Student: The target is a STAS/SEC14 domain-containing protein from Hymenobacter.

Target sequence: MPDSIDRSLLDLQYRPDLHILTARWLRDASLPELQQAHRALQATAQAHNAFHWLMDRRRFSPNPEIAQWVAHEWLPDIARTASSHLRLASLVSPELWHLISTQPDFQEATNTALNAQQPYSVRVFMDEGEAVRWLTSS

Starting nanobody: QVQLQESGGGLVQPGGSLRLSCAASGTTLSSGLLGWYRQAPGKERELVASIWDDGGALYAESVEGRFTISRDNVKNTLYLQMNSLKPEDTAMYYCRDWSTNSWGQGTQVTVSS

In silico complex, binder last:
Amino acid sequence: MPDSIDRSLLDLQYRPDLHILTARWLRDASLPELQQAHRALQATAQAHNAFHWLMDRRRFSPNPEIAQWVAHEWLPDIARTASSHLRLASLVSPELWHLISTQPDFQEATNTALNAQQPYSVRVFMDEGEAVRWLTSS
Amino acid sequence: QVQLQESGGGLVQPGGSLRLSCAASGTTLSSGLLGWYRQAPGKERELVASIWDDGGALYAESVEGRFTISRDNVKNTLYLQMNSLKPEDTAMYYCRDWSTNSWGQGTQVTVSS
Repeated sequence: MPDSIDRSLLDLQYRPDLHILTARWLRDASLPELQQAHRALQATAQAHNAFHWLMDRRRFSPNPEIAQWVAHEWLPDIARTASSHLRLASLVSPELWHLISTQPDFQEATNTALNAQQPYSVRVFMDEGEAVRWLTSS
Repeated sequence: QVQLQESGGGLVQPGGSLRLSCAASGTTLSSGLLGWYRQAPGKERELVASIWDDGGALYAESVEGRFTISRDNVKNTLYLQMNSLKPEDTAMYYCRDWSTNSWGQGTQVTVSS
């Protein structure tokens, strides 16, 4: 299990009052660094028994490699090992939503992650309050 | 095989209204994310509006306040109500089901005096 998180890359905070893990992505990094940060996020969620995550990506644009890995390896691995259903609210800028919803490099990964038949739920928001409302709804 | 069919396009004056419809044949629209895109000649296809099964919706800034996306899960139909139409809304409009990665063939909207 990773023992540290690069705080220049990922600001990770658990909200026990809401039972939400908040992950704020602060900069781009190499693929291995991004993968390591995702694994540290997953380990932190497991330690808190947290299955409702706010993923704030408004500060930086993703790349297709990490999007593919998240959709095809990371999220499925979480679903295989999770004791409860994951809800992931992805908080995005209008520019990021346009990119991941229209550009060919991202569309397959986006389609996969947003597919209603997945054993997890991913949704996209531009307003943090709406994202939190969805994460805390029954 | 999922096939989406748009309808309701046409020629309309500036300030007018149209309602677009989208239905699936051979199956139902998914319970996931659905949306409307548009493409004008020589331009990139752009997302106009999207809606989740519980009614949560997102709009492009250029159409917010004028267009309303909705879905009727009983009739298995996605709608786009387009009010206060402008010439810049002229485009081919496409519906999309993200879970099946399905698109329609499009319906033309032309806004001209």

All structures and outcomes here are computed predictions, not measurements.

What does R96Y do? In sequential numbering, the binder's Arg96 lies in CDR3, where it hydrogen-bonds to the target's Gln107, Asn111 and Ser101 backbone.

Tutor: This mutant is predicted to bind much more tightly and becomes the working design. Tyr96 keeps only the bond to Asn111 but also packs against that residue. Elsewhere, binder Glu44 and Trp98 gain bonds to target Gln103 and Asn111 respectively, while binder Asn101 loses its bond and some packing on target Trp97 goes. A ring that both packs and bonds may suit this helix better than a flexible, charged chain.

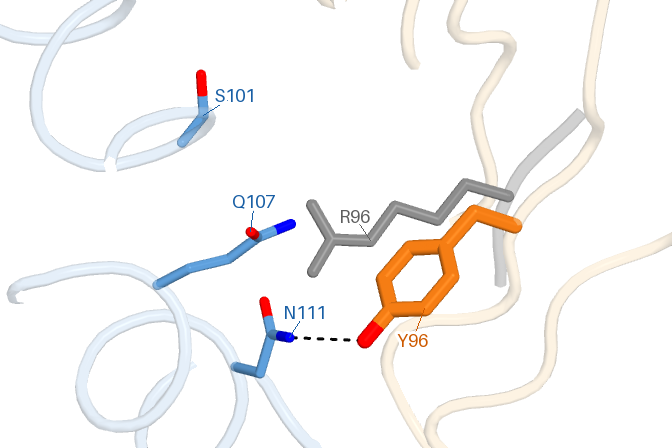
R96Y beside target Ser101, Gln107 and Asn111, with the old side chain gray, the new one orange and target residues blue. Dashes in these pictures mark polar contacts in a single prediction; the text counts only contacts that most of the models share.

Student: What about Y96F with S99R? Tyr96 bonds to target Asn111, and Ser99, also in CDR3, to target Asn115 and Ala116.

Tutor: Predicted affinity falls sharply, and the binder cannot be placed reliably. Losing the tyrosine hydroxyl or adding a bulky arginine could each be responsible.

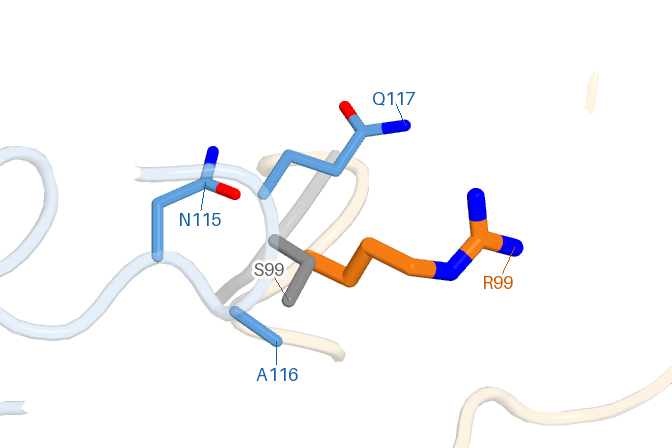
S99R near target Asn115, Ala116 and Gln117.

Student: And D54E with Y96H? Asp54 in CDR2 forms a salt bridge with target Arg123, while Tyr96 rests on target Asn111.

Tutor: The pair is far less likely to bind, by the model, and no dependable arrangement emerges. Glutamate keeps the charge but is longer, and histidine has less reach than tyrosine, so either might misplace a polar group.

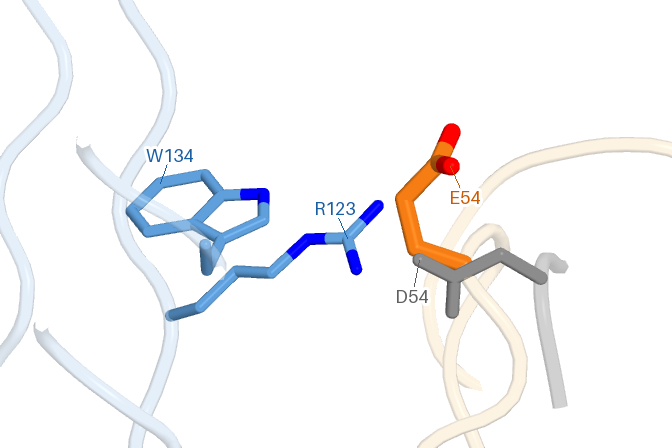
D54E overlaid on the earlier design's pose, with target Arg123 and Trp134.

Student: How does L58M with Y96E fare? Leu58 in CDR2 lies against target Trp97 and Val124, and Tyr96 against target Asn111.

Tutor: It is predicted to bind more weakly. Met58 keeps both partners, but Glu96 only grazes target Gln107 and Asn111, and binder Trp52 leaves target Leu114. The missing tyrosine seems the likelier cause, though neither swap is isolated.

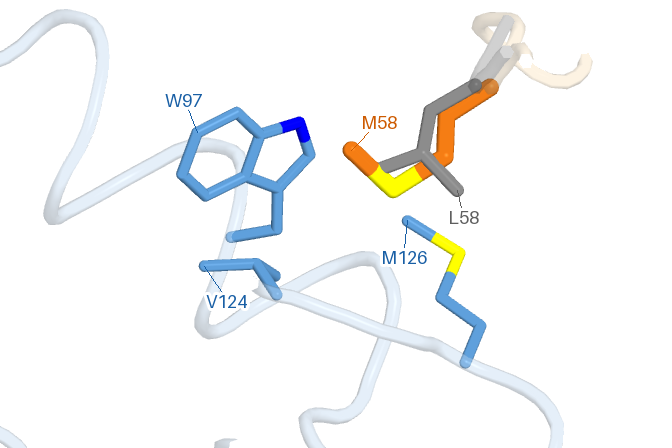
L58M with target Trp97, Val124 and Met126.

Student: Trp52 in CDR2 presses against target Leu114 and Arg123. What happens with W52Q?

Tutor: Predicted affinity drops steeply, leaving no trustworthy picture of the complex. Glutamine probably cannot replace the broad aromatic face that covers this patch.

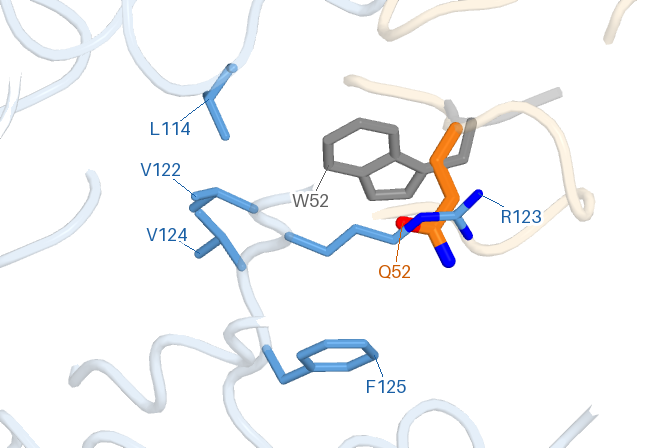
W52Q superimposed on the earlier design's pose, near target Leu114, Arg123 and Val124.

Student: Gly32 in CDR1 just brushes target Ala116. What does G32D do?

Tutor: It is expected to reduce affinity greatly. Asp32 packs against Ala116, but binder Ser99 loses its hydrogen bond to that residue's backbone. The added side chain may crowd this target loop.

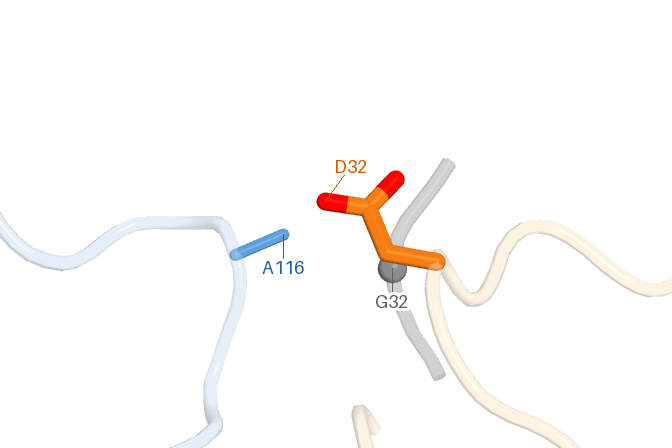
G32D beside target Ala116.

Student: What of S31R with L58S? Ser31 in CDR1 has no consistent partner, and Leu58 touches target Trp97 and Val124.

Tutor: Predicted affinity falls. Arg31 hardly reaches target Ala116, and Ser58 makes no lasting contact. Lost hydrophobic packing is a plausible cause, although the arginine may contribute.

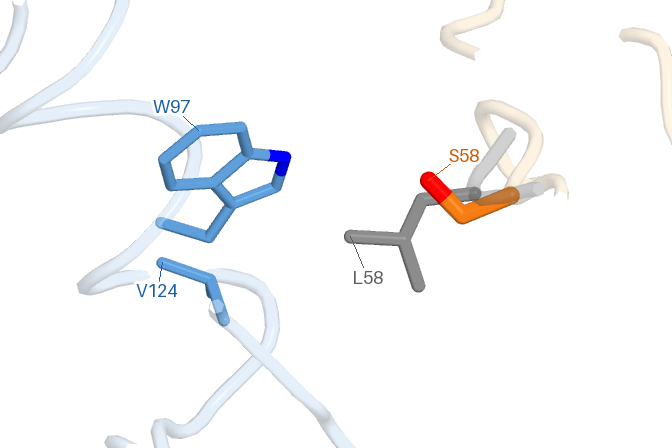
L58S with target Trp97 and Val124.

Student: And S99D? Binder Ser99 bonds through its backbone to target Asn115, and also bonds to the backbone of target Ala116.

Tutor: This swap is expected to enhance affinity, and it joins R96Y in the working design. Asp99 keeps both bonds and adds packing against Ala116. No salt bridge appears, so the gain may reflect a closer fit to the loop.

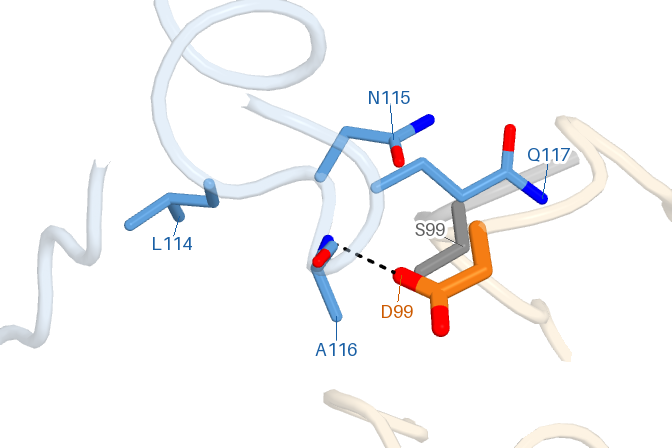
S99D alongside target Leu114, Asn115, Ala116 and Gln117.

Student: How about G32Q, with binder Gly32 still only skimming target Ala116?

Tutor: The mutant is predicted to bind much more weakly. Gln32 bonds to the backbone of target Leu114 and rests on Ala116, yet binder Asp99 loses its bond to Ala116. The new contacts apparently do not repay the disturbance.

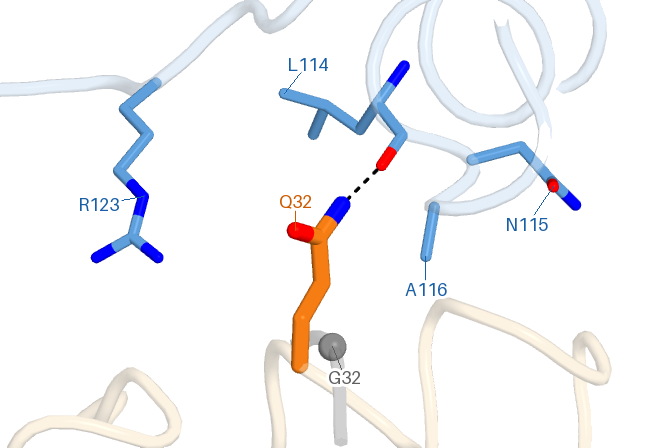
G32Q with target Leu114, Asn115, Ala116 and Arg123.

Student: What if G32E comes with S50M? Gly32 lightly touches target Ala116, as Ser50 in CDR2 does target Trp97.

Tutor: That combination is less likely to bind, by the model. Glu32 and Met50 pack against those respective neighbours, but other contacts shift. Despite some gains, binder Tyr37 loses its bond to target Ser101, binder Trp52 its packing on target Leu114, and binder Asp53 its salt bridge to target Arg123. Extra bulk at either site may unsettle the fit.

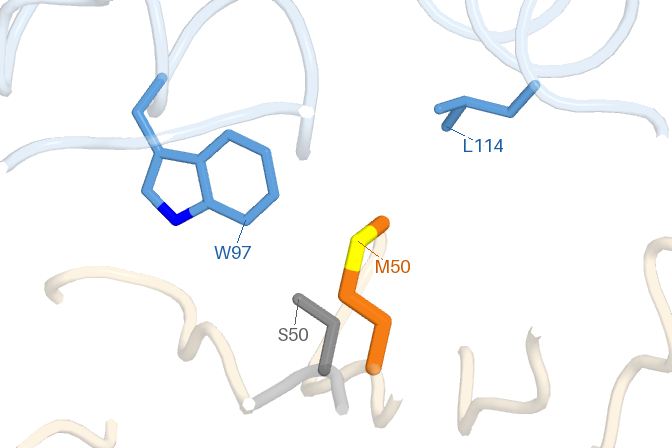
S50M near target Trp97 and Leu114.

Student: And G32T alone, at that same glancing contact with target Ala116?

Tutor: Predicted affinity falls a long way. Thr32 scarcely meets Ala116, while binder Asp99 loses both its bond and its packing there. Taken together, the swaps at 32 suggest that this spot needs glycine's small size or backbone freedom.

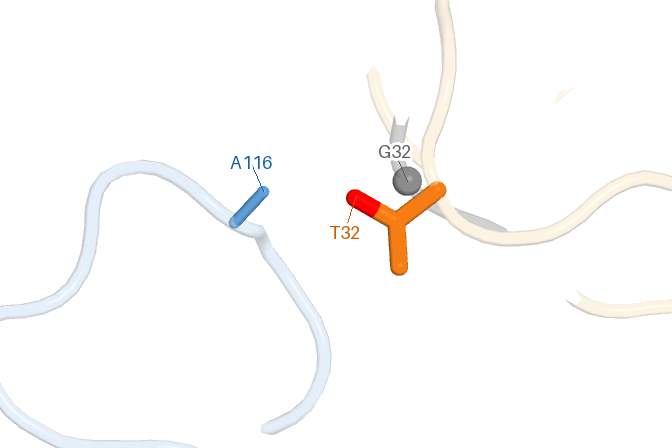
G32T next to target Ala116.

Student: What about W52Y with W98F? Trp52 covers target Leu114 and Arg123. Trp98 in CDR3 bonds to target Asn111 and packs against it and Leu114.

Tutor: Predicted affinity rises, and both swaps enter the working design. Tyr52 stays on Arg123 and bonds to the backbone of target Val124. Phe98 only brushes target Gln107 and Asn111, but binder Leu33, Tyr37 and Asp99 gain contacts with target Trp97, Gln107 and Asn115 respectively. The new bond to the strand may help, or smaller rings may let neighbours settle closer. Neither swap can take the credit alone.

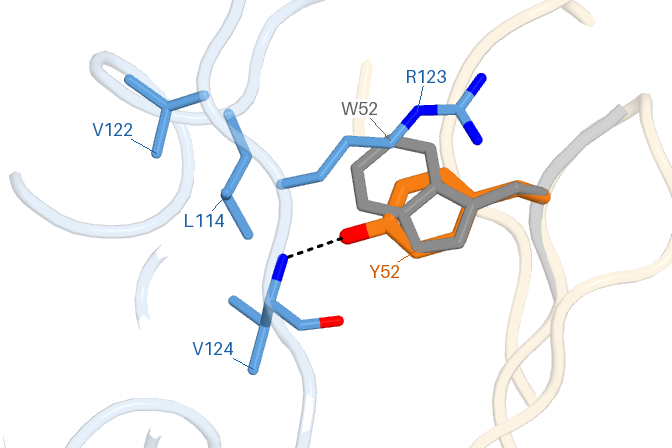
W52Y with target Leu114, Val122, Arg123 and Val124.

Student: How does F98L with N101F do? Both CDR3 residues lightly touch target Asn111, and Phe98 also grazes target Gln107.

Tutor: It is expected to reduce affinity substantially. Leu98 packs against target Asn111 and Leu114, and Phe101 against Gln107 and Asn111. However, binder Tyr37 loses its bond to Gln107, and binder Glu61 leaves target Pro94. Nonpolar groups may be displacing better contacts along this polar stretch of helix.

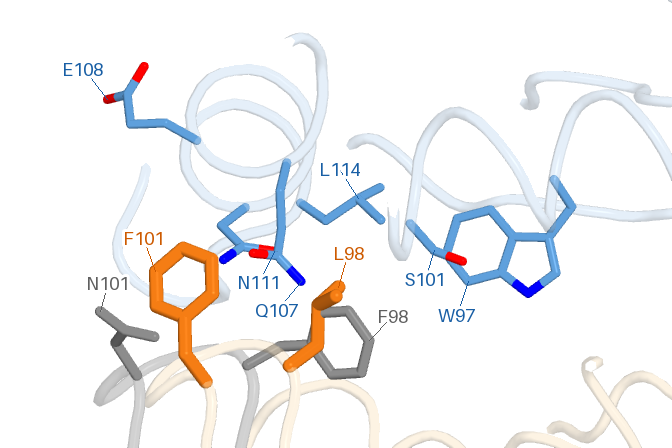
F98L and N101F among target Trp97, Gln107, Asn111 and Leu114.

Student: And Y52F with D99S? Binder Tyr52 contacts target Arg123 and the Val124 backbone, while binder Asp99 holds target Asn115 and Ala116.

Tutor: By the model, this mutant is far less likely to bind, and its placement is uncertain. Ser99 is tolerated in earlier designs, which casts suspicion on the lost tyrosine hydroxyl, but both swaps may matter.

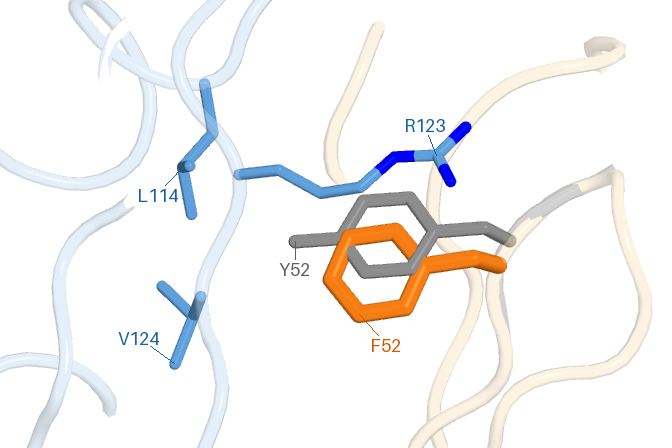
Y52F near target Leu114, Arg123 and Val124.

Student: Asp53 in CDR2 forms a salt bridge with target Arg123. What does D53H do?

Tutor: Predicted affinity is essentially unchanged, and the working design keeps Asp53. His53 has no stable target contact, so this bridge seems dispensable, perhaps because binder Asp54 also pairs with Arg123.

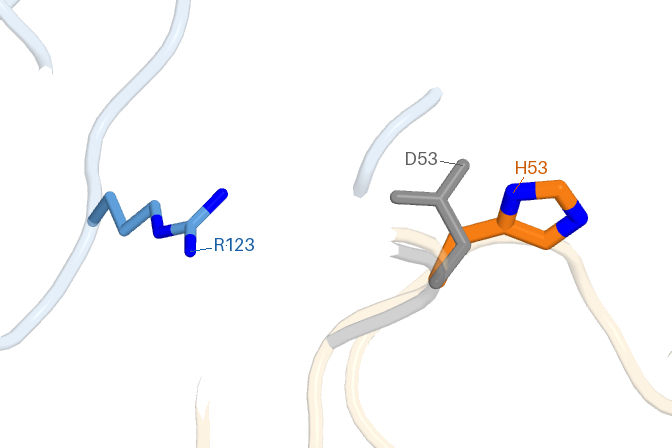
D53H beside target Arg123.

Student: Which design is best overall?

Tutor: The one carrying W52Y, R96Y, W98F and S99D. It is predicted to bind much more tightly than the starting nanobody, with a confidently modelled interface.

Its sequence is: QVQLQESGGGLVQPGGSLRLSCAASGTTLSSGLLGWYRQAPGKERELVASIYDDGGALYAESVEGRFTISRDNVKNTLYLQMNSLKPEDTAMYYCYDFDTNSWGQGTQVTVSS

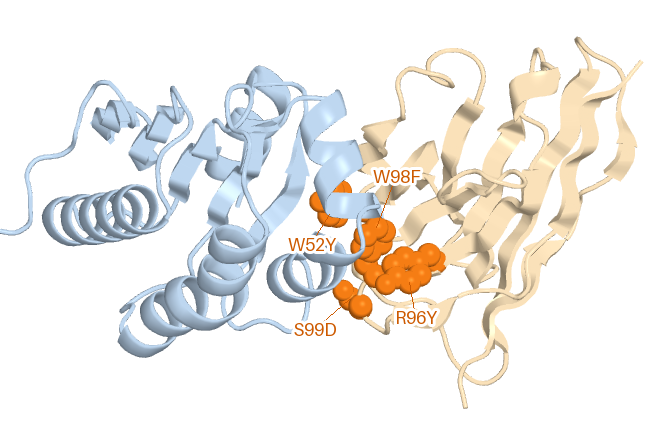
The final complex, with the target pale blue, the binder pale orange and side chains that differ from the start as orange spheres.

Student: So what does this target want from a binder?

Tutor: The predictions favor tyrosine at binder position 96, bonding to target Asn111, and aspartate at 99, fitting the target's Asn115 and Ala116 loop. They also favor tyrosine at 52, reaching the target's Val124 backbone, in combination with phenylalanine at 98.

Around these, binder leucines 33, 47 and 58 provide hydrophobic packing for target Trp97, and framework Tyr37 and Glu44 supply hydrogen bonds. Acidic CDR2 residues face target Arg123, though Asp53 appears replaceable.

The predictions argue against replacing binder Gly32 or putting glutamine at 52. Less certainly, since those swaps come in pairs, they also discourage shrinking Leu58 or combining leucine at 98 with phenylalanine at 101. Above all, they disfavor adding packing at the cost of the hydrogen bonds made by binder Tyr37 and Asp99.